Scientist: The target is molybdenum cofactor biosynthesis protein E from Lactobacillaceae, and the binder is an 83-residue minibinder.

Target sequence: MSLIKITDQPINTDELTKSLIHPEFGGVDIFIGNIRKFTDEIETEKIEYTTYKKMAEKEMQKLADKVLAKGMDVVMVHRVGELKLADVAVFIGVAAPHRAEAFENCQFLIDQLKETVPIWKKEYDKDKIRWGGLGE

Starting design: QENIEELMKKFKKILKKYPAEVKDVLRFVLEDDDADEEDVVMAVMMVLYKKFPKNGISPEELPKLYSEAPDELLKLIAEVVKQ

Predicted structure:
């Protein structure tokens, strides 16, 4: 089972976490990326994310399919639009038979998402605007 | 302003270097009835994402270019595709 979504709505982490609990799986690993106030010494006020939703979801599904082929469940949700401090930008979850597989595949998904799926971010810092995207 | 004009020249050169990739992604976008002009520009940038650093446009410069010159980028894409 996979849930792959680009959304302009707040991410419901409780609901997504519960969706990964199933009797077949003894391990769930979750990565939550949220908007933090400081990146090193840079103070961020808000971030705007943009992407082409249909193409991004297609690329995210390709990543998820590699993990689904191993018999695991996958959730990958990324929020777009304007996000404020502490808002959740991304939720990655993997449910697996054992914890080692959950850890390995959850890390694979977040690393590959950041490396291969273009989701642009525009960071509004206290003193400047920064742009970023893949590989950030 | 000068930075954007230089980036536009580099962007045009990259579009001309990878015409098959550009045409393929534009066919994908044309099949999406919900796609708008911003999606066209974004899709072209997404399919060529790994090509830009090799040709002098850093990953940080792409969203800047997209944010500051979207109409010019769309015109440039249309110009290159017609050839």

How does the binder sit?

Colleague: Its second helix rests on the target's Tyr52, Lys54, Met55 and Lys58. The third lies across the target's Tyr52, Pro118 and Trp120, and the fourth reaches Trp120, Lys122 and Trp131. Every structure and outcome here is a computed prediction, untested by experiment.

Scientist: Each round changes the template, meaning the best binder so far. What does Met46Gly/Ser67Glu do to the starting design?

Colleague: It is predicted to be advantageous and becomes the template. The binder's Met46 lies against the target's Tyr52, Met55, Ala56 and Pro118, whereas glycine only grazes Met55 and Pro118. In the fourth helix, Glu67 turns serine's hydrogen bond to the target's Lys122 into a salt bridge, and also hydrogen-bonds to Trp131. Charge pairing or relief of crowding could explain the gain, but the changes arrive together.

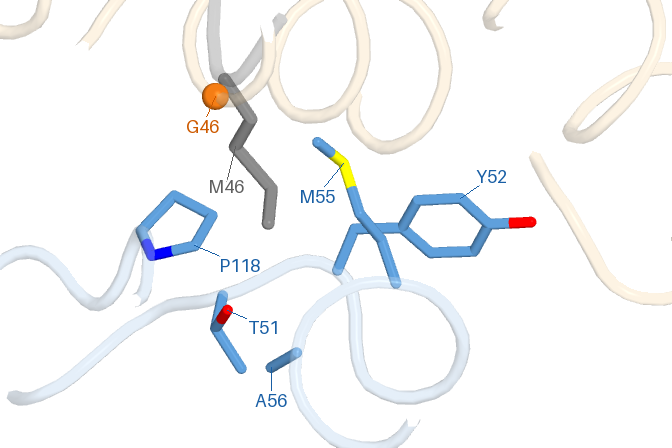
Met46Gly, with the old side chain in gray, the new residue in orange and the target's Tyr52, Met55, Ala56 and Pro118 in blue. Throughout, dashed lines are the polar contacts of just the one model drawn; a bond that most other predictions lack is treated as absent in the text.

Scientist: What about Glu37Lys, in the third helix?

Colleague: It is predicted to be tolerated, so the template stays. Neither side chain makes lasting contact with the target, which probably explains why reversing the charge matters so little.

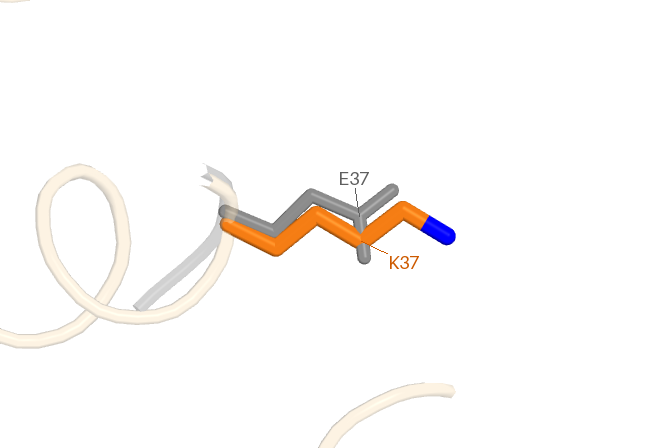
Glu37Lys, with no target residue near enough to be drawn.

Scientist: And Tyr49Phe/Glu67Gln?

Colleague: This pair is also predicted to be tolerated, and is not kept. Phenylalanine leans on the target's Trp120 just as tyrosine does. Gln67 gives up the salt bridge to the target's Lys122 but still hydrogen-bonds to Trp131. Neither the hydroxyl nor the charge seems essential in this template.

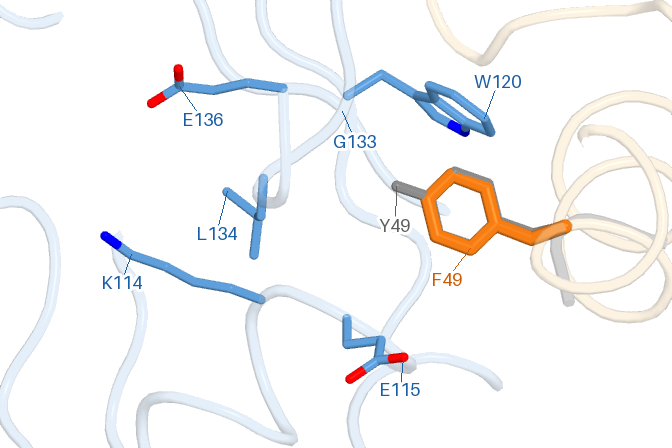
Tyr49Phe among the target's Lys114, Glu115, Trp120 and Leu134.

Scientist: How does Glu60Gln/Pro63Met fare, in the fourth helix?

Colleague: It is predicted to be advantageous, and both changes enter the template. The binder's Glu60 only skims the target's Trp131 and Glu136, while Gln60 hydrogen-bonds to Glu136, plausibly replacing repulsion between acids with attraction. Met63 touches the target's Trp120 and Trp131, as proline does, but its flexible nonpolar chain may fit the rings better. The binder's Met42 and Pro59 also gain contact with the target's Thr51 and Glu136, respectively. Neither change can take sole credit.

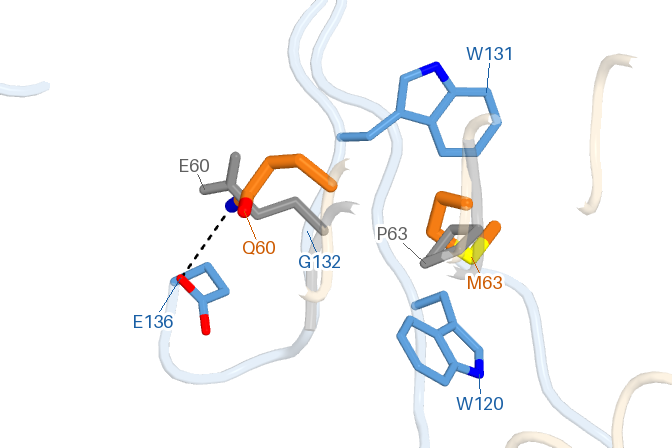
Pro63Met and Glu60Gln beside the target's Trp120, Trp131 and Glu136.

Scientist: Suppose that position changes again, with Gln60His.

Colleague: Histidine is predicted to be tolerated, leaving Gln60 in the template. It trades the hydrogen bond to the target's Glu136 for contact with Trp131, while the binder's Glu67 loses its hydrogen bond to that tryptophan. The bond to Glu136 therefore looks replaceable.

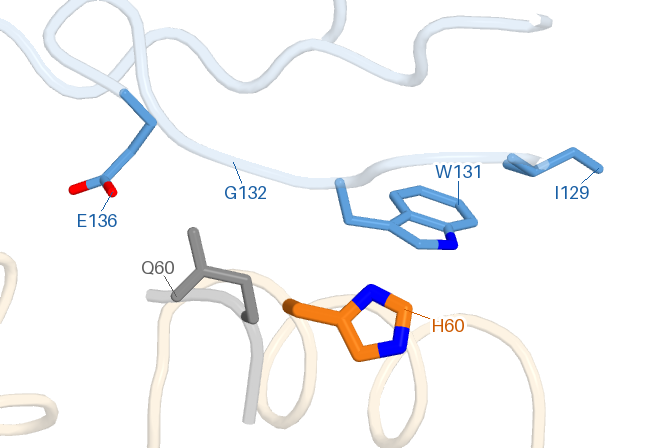
Gln60His near the target's Trp131, Gly132 and Glu136.

Scientist: What happens with Val25Leu/Val29Thr, in the second helix?

Colleague: The pair is predicted to be severely damaging and is dropped. In the template, Val25 sits against the target's Met55 and Val29 against Tyr52. The variant has no reliable placement on the target, so its contacts cannot be read. Leucine may be too bulky, or threonine too polar, for this snug patch.

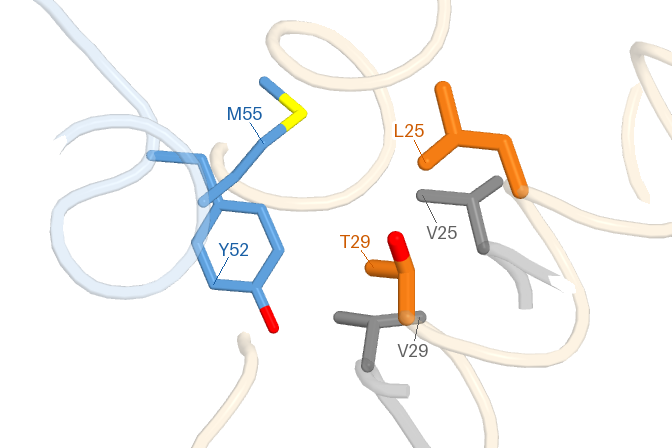
Val25Leu and Val29Thr with the target's Tyr52 and Met55.

Scientist: And Asp39Ser/Gln60Ile?

Colleague: That is predicted to be damaging, so the template holds. In the third helix, Ser39 still touches the target's Tyr52, as aspartate does. Ile60 loses the hydrogen bond to the target's Glu136 and, unlike histidine, finds no other partner. That could be the cost, though the smaller serine may contribute.

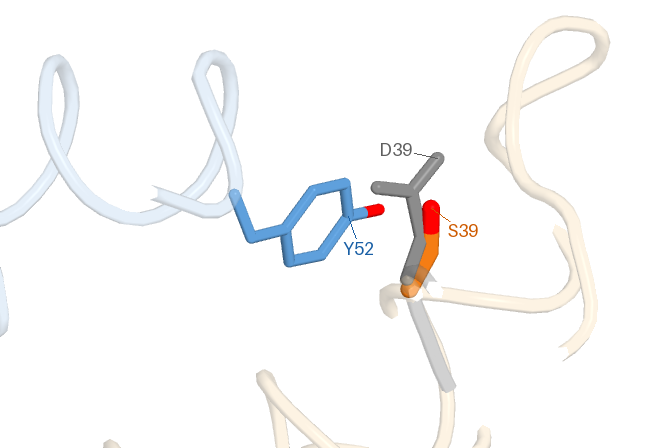
Asp39Ser next to the target's Tyr52.

Scientist: What does Met42Leu do, also in the third helix?

Colleague: It is predicted to be advantageous and is carried forward. Methionine contacts the target's Thr50, Thr51 and Trp120; leucine keeps the threonines and exchanges Trp120 for Tyr52. The binder's Ala43 now meets the target's Met55, and its Tyr49 reaches Val117 and hydrogen-bonds to the Lys114 backbone, although Glu67 loses its hydrogen bond to Trp131. This single change earns the credit, perhaps because compact, branched leucine seats the helix better.

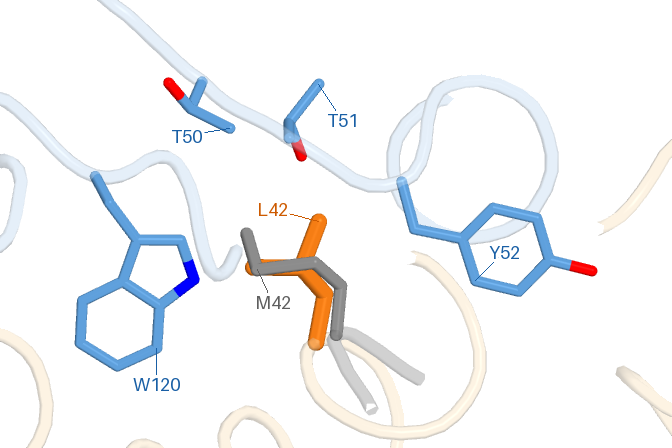
Met42Leu among the target's Thr50, Thr51, Tyr52 and Trp120.

Scientist: How about Glu38Lys/Val44Ala?

Colleague: Both together are predicted to be tolerated, with no update to the template. The binder's Glu38 only brushes the target's Thr50, and Lys38 has no steady partner. Position 44 stays clear of the target either way. Elsewhere, the binder's Gln60 gains the target's Gly132 and its Lys50 leaves Thr116, to little net effect.

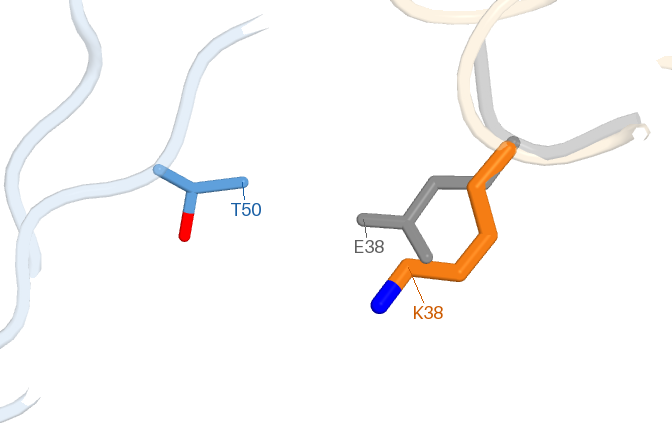
Glu38Lys near the target's Thr50.

Scientist: And the same lysine in Lys17Glu/Glu38Lys?

Colleague: Again the pair is predicted to be tolerated and is not adopted. Position 17, in the first helix, is off the interface with either charge, and Lys38 again loses the faint contact with the target's Thr50. The binder's Gln60 picks up the target's Trp131. These peripheral charges appear to matter little.

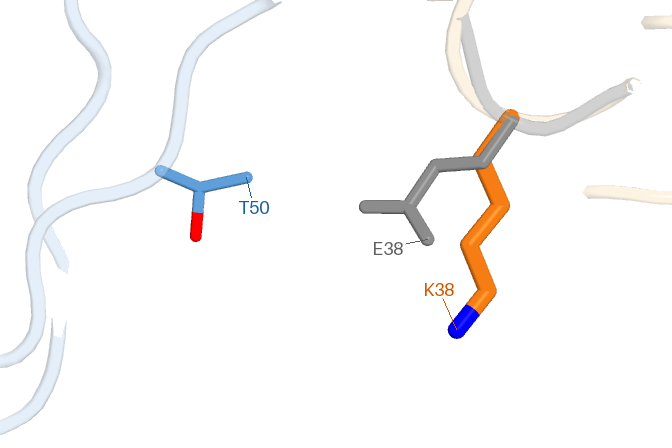
Glu38Lys, from the pair with Lys17Glu, near the target's Thr50.

Scientist: What comes of Val47Ala/Leu48Asn, in the third helix?

Colleague: It is predicted to be strongly damaging, and is discarded. Neither position holds the target before or after. Yet the binder's Val25 leaves the target's Met55, its Lys50 leaves Thr116, and its Tyr49 loses a hydrogen bond to the Gly135 backbone, while Pro59 gains Trp120. My inference is that shrinking one hydrophobic residue and making its neighbour polar weakens the core that positions the helices.

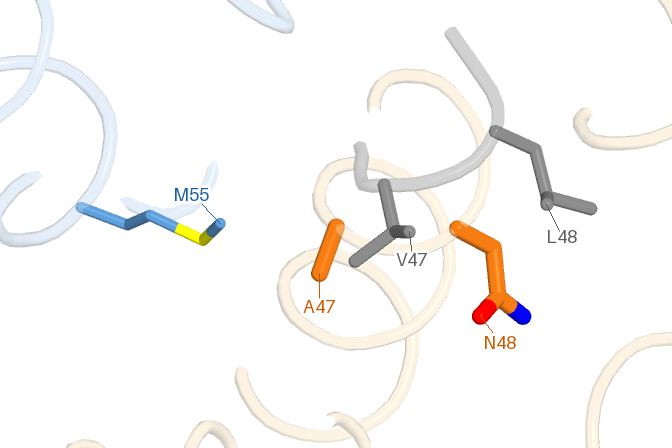
Val47Ala and Leu48Asn with the target's Met55.

Scientist: What about Pro53Lys, in the loop after that helix?

Colleague: The change is predicted to be tolerated; the template keeps proline. Neither residue engages the target. The binder's Tyr49 switches its backbone hydrogen bond from the target's Lys114 to Glu115, its Ala43 leaves Met55, and its Asp32 loses a salt bridge to Lys54. Those contacts seem individually dispensable.

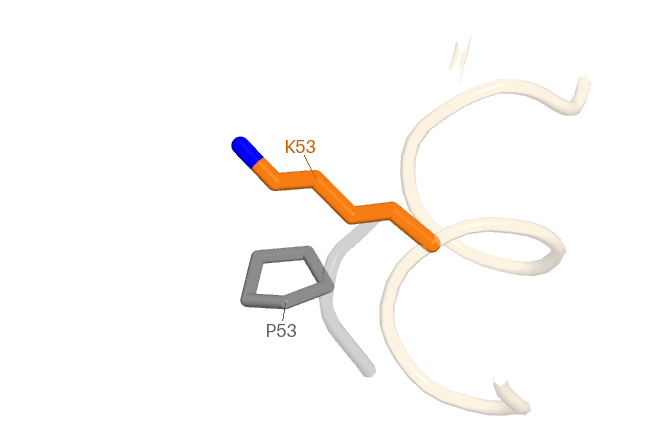
Pro53Lys, with the old binder laid onto the new pose and no target residue close enough to draw.

Scientist: And Val22Thr/Met45Ile?

Colleague: This one is predicted to be damaging and is set aside. Position 22, in the second helix, never settles against the target, and Ile45 touches the target's Trp120 as methionine does. The binder's Tyr49 loses Lys114 and Val117 on the target, and its Ala43 loses Met55, though Lys50 gains a salt bridge to Glu115 and Glu67 a hydrogen bond to Trp131. These mixed shifts give no clear cause; either change might disturb the binder's own packing.

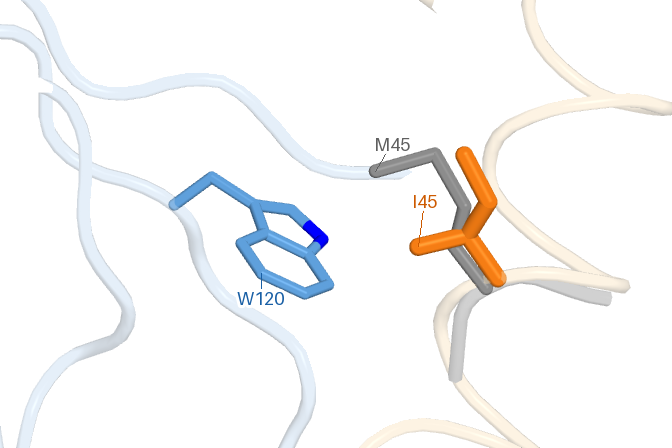
Met45Ile against the target's Trp120.

Scientist: How does Asp39Lys/Glu67Asp come out?

Colleague: It is predicted to be tolerated, so the template is unchanged. Lys39 still lies against the target's Tyr52, suggesting that this contact needs no particular charge. The shorter Asp67 keeps the salt bridge to the target's Lys122 and adds a hydrogen bond to Trp131, so either acid appears to reach.

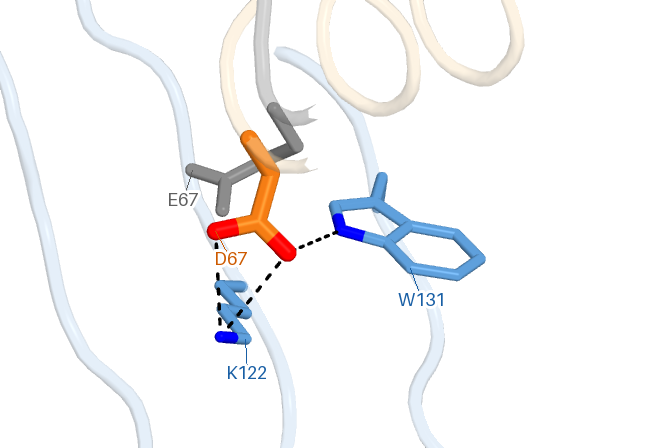
Glu67Asp beside the target's Lys122 and Trp131.

Scientist: And Lys50His/Lys64Trp?

Colleague: These are predicted to be tolerated, and neither is retained. The binder's Lys50, in the third helix, forms a salt bridge with the target's Glu59 and touches Thr116; histidine instead rests on Glu115 and hydrogen-bonds to its backbone. In the fourth helix, Trp64 lies against the target's Trp131, as lysine does. The aromatic ring brings no evident gain in this pairing.

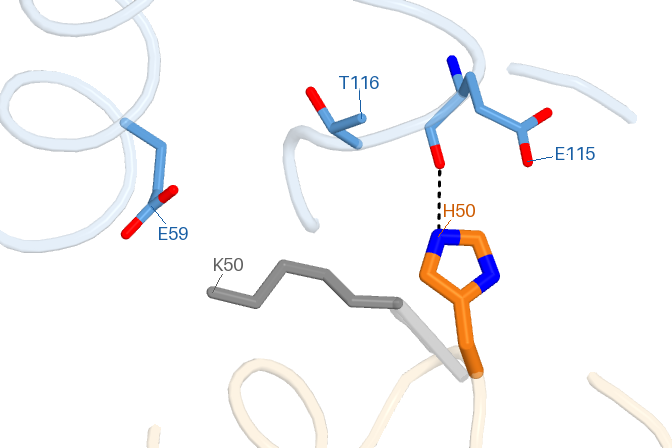
Lys50His near the target's Glu59, Glu115 and Thr116.

Scientist: What does Phe28Leu/Ala35Ile do?

Colleague: It is predicted to be heavily damaging, and the template stands. In the second helix, Phe28 spans the target's Tyr52, Lys54, Met55 and Lys58, but leucine falls short of Lys58. In the following loop, Ile35 touches the target's Tyr52, as alanine does, with more bulk. The binder's Ala43, Tyr49 and Lys50 also lose contacts. Losing the broad ring, crowding the tyrosine, or both could be responsible.

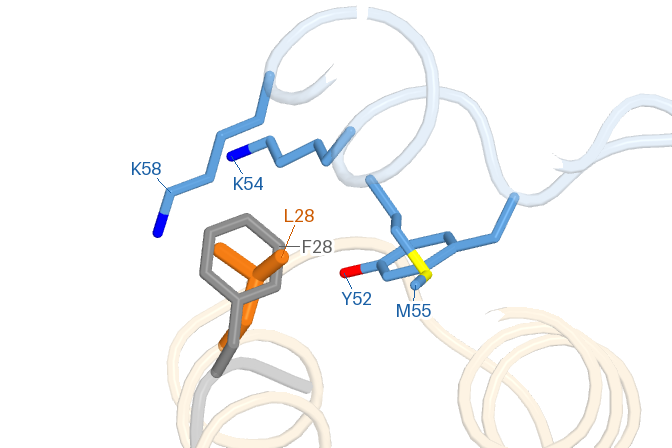
Phe28Leu against the target's Tyr52, Lys54, Met55 and Lys58.

Scientist: How about Pro59Glu/Met63His, in the fourth helix?

Colleague: The pair is predicted to be very damaging and is not kept. The binder's Glu59 retains proline's contact with the target's Gly132 and hydrogen-bonds to the Gly133 backbone, but brings negative charge close to Glu136. His63 still meets the target's Trp120 and Trp131 and adds Gly132, though it is more polar than methionine. Repulsion, lost proline rigidity or a poorer match to the tryptophans may outweigh the added contacts.

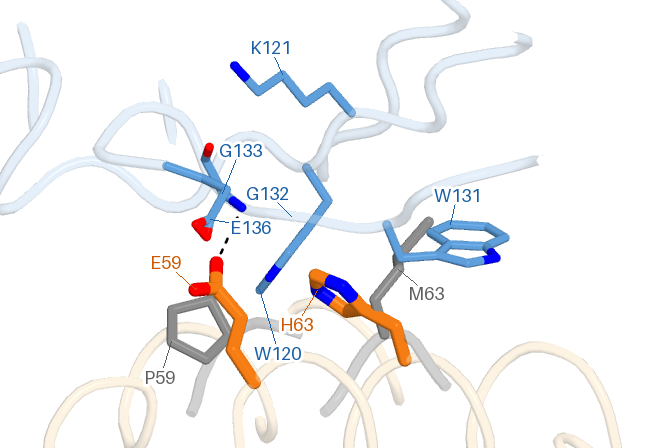
Met63His and Pro59Glu near the target's Trp120, Trp131, Gly132, Gly133 and Glu136.

Scientist: And Lys64Asp?

Colleague: It is predicted to be damaging, so lysine stays. Lysine's long chain lies on the target's Trp131, which aspartate hardly reaches. The binder's Gln60 and Glu67 gain contacts with that ring, while Leu42, Ala43 and Tyr49 lose some elsewhere. Since Trp64 is tolerated alongside His50, position 64 probably needs nonpolar reach more than positive charge.

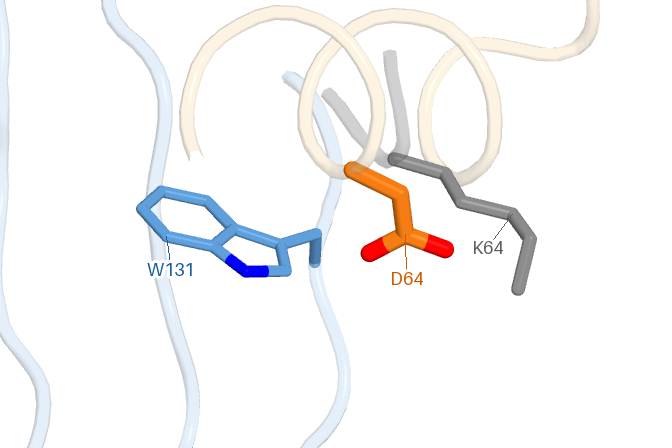
Lys64Asp beside the target's Trp131.

Scientist: Which design comes out best overall?

Colleague: The template carrying Met42Leu/Met46Gly/Glu60Gln/Pro63Met/Ser67Glu. It is predicted to be far better than the start, with a confidently modelled interface.

Final design: QENIEELMKKFKKILKKYPAEVKDVLRFVLEDDDADEEDVVLAVMGVLYKKFPKNGISPQELMKLYEEAPDELLKLIAEVVKQ

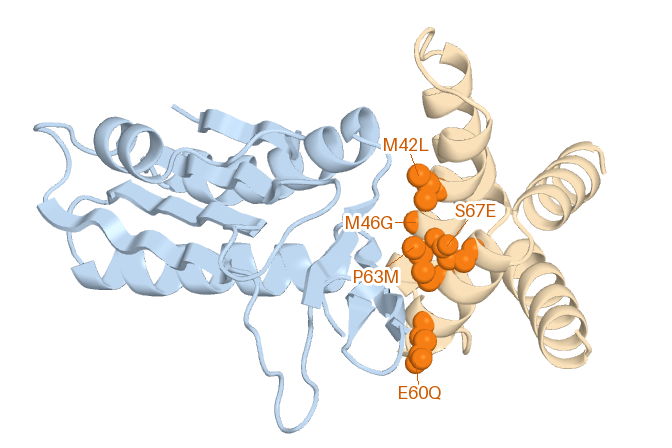
The final complex, with the target in pale blue, the binder in pale orange and side chains that differ from the start as orange spheres.

Scientist: So what does this target want from a binder?

Colleague: The predictions favor close, mostly nonpolar packing on two patches. Around the target's Tyr52 and Met55, they favor the binder's Val25, Val29, aromatic Phe28, small Ala35 and Leu42, with glycine at 46. Of these, only leucine's benefit is isolated.

Around the target's Trp120 and Trp131, they favor methionine at binder positions 45 and 63, an aromatic ring at 49, Leu62, and a long or broad side chain at 64. At the rim, binder position 60 suits glutamine or histidine near the target's Glu136, and 67 suits an acid facing Lys122, although glutamine is tolerated.

Charge looks fairly free at binder positions 17, 37, 38 and 39. The predictions argue against aspartate at 64 and, from paired changes, against an acid at 59, added bulk or polarity at the binder's Val25 and Val29, and weakening its hydrophobic Val47 and Leu48, even though those two have no steady hold on the target.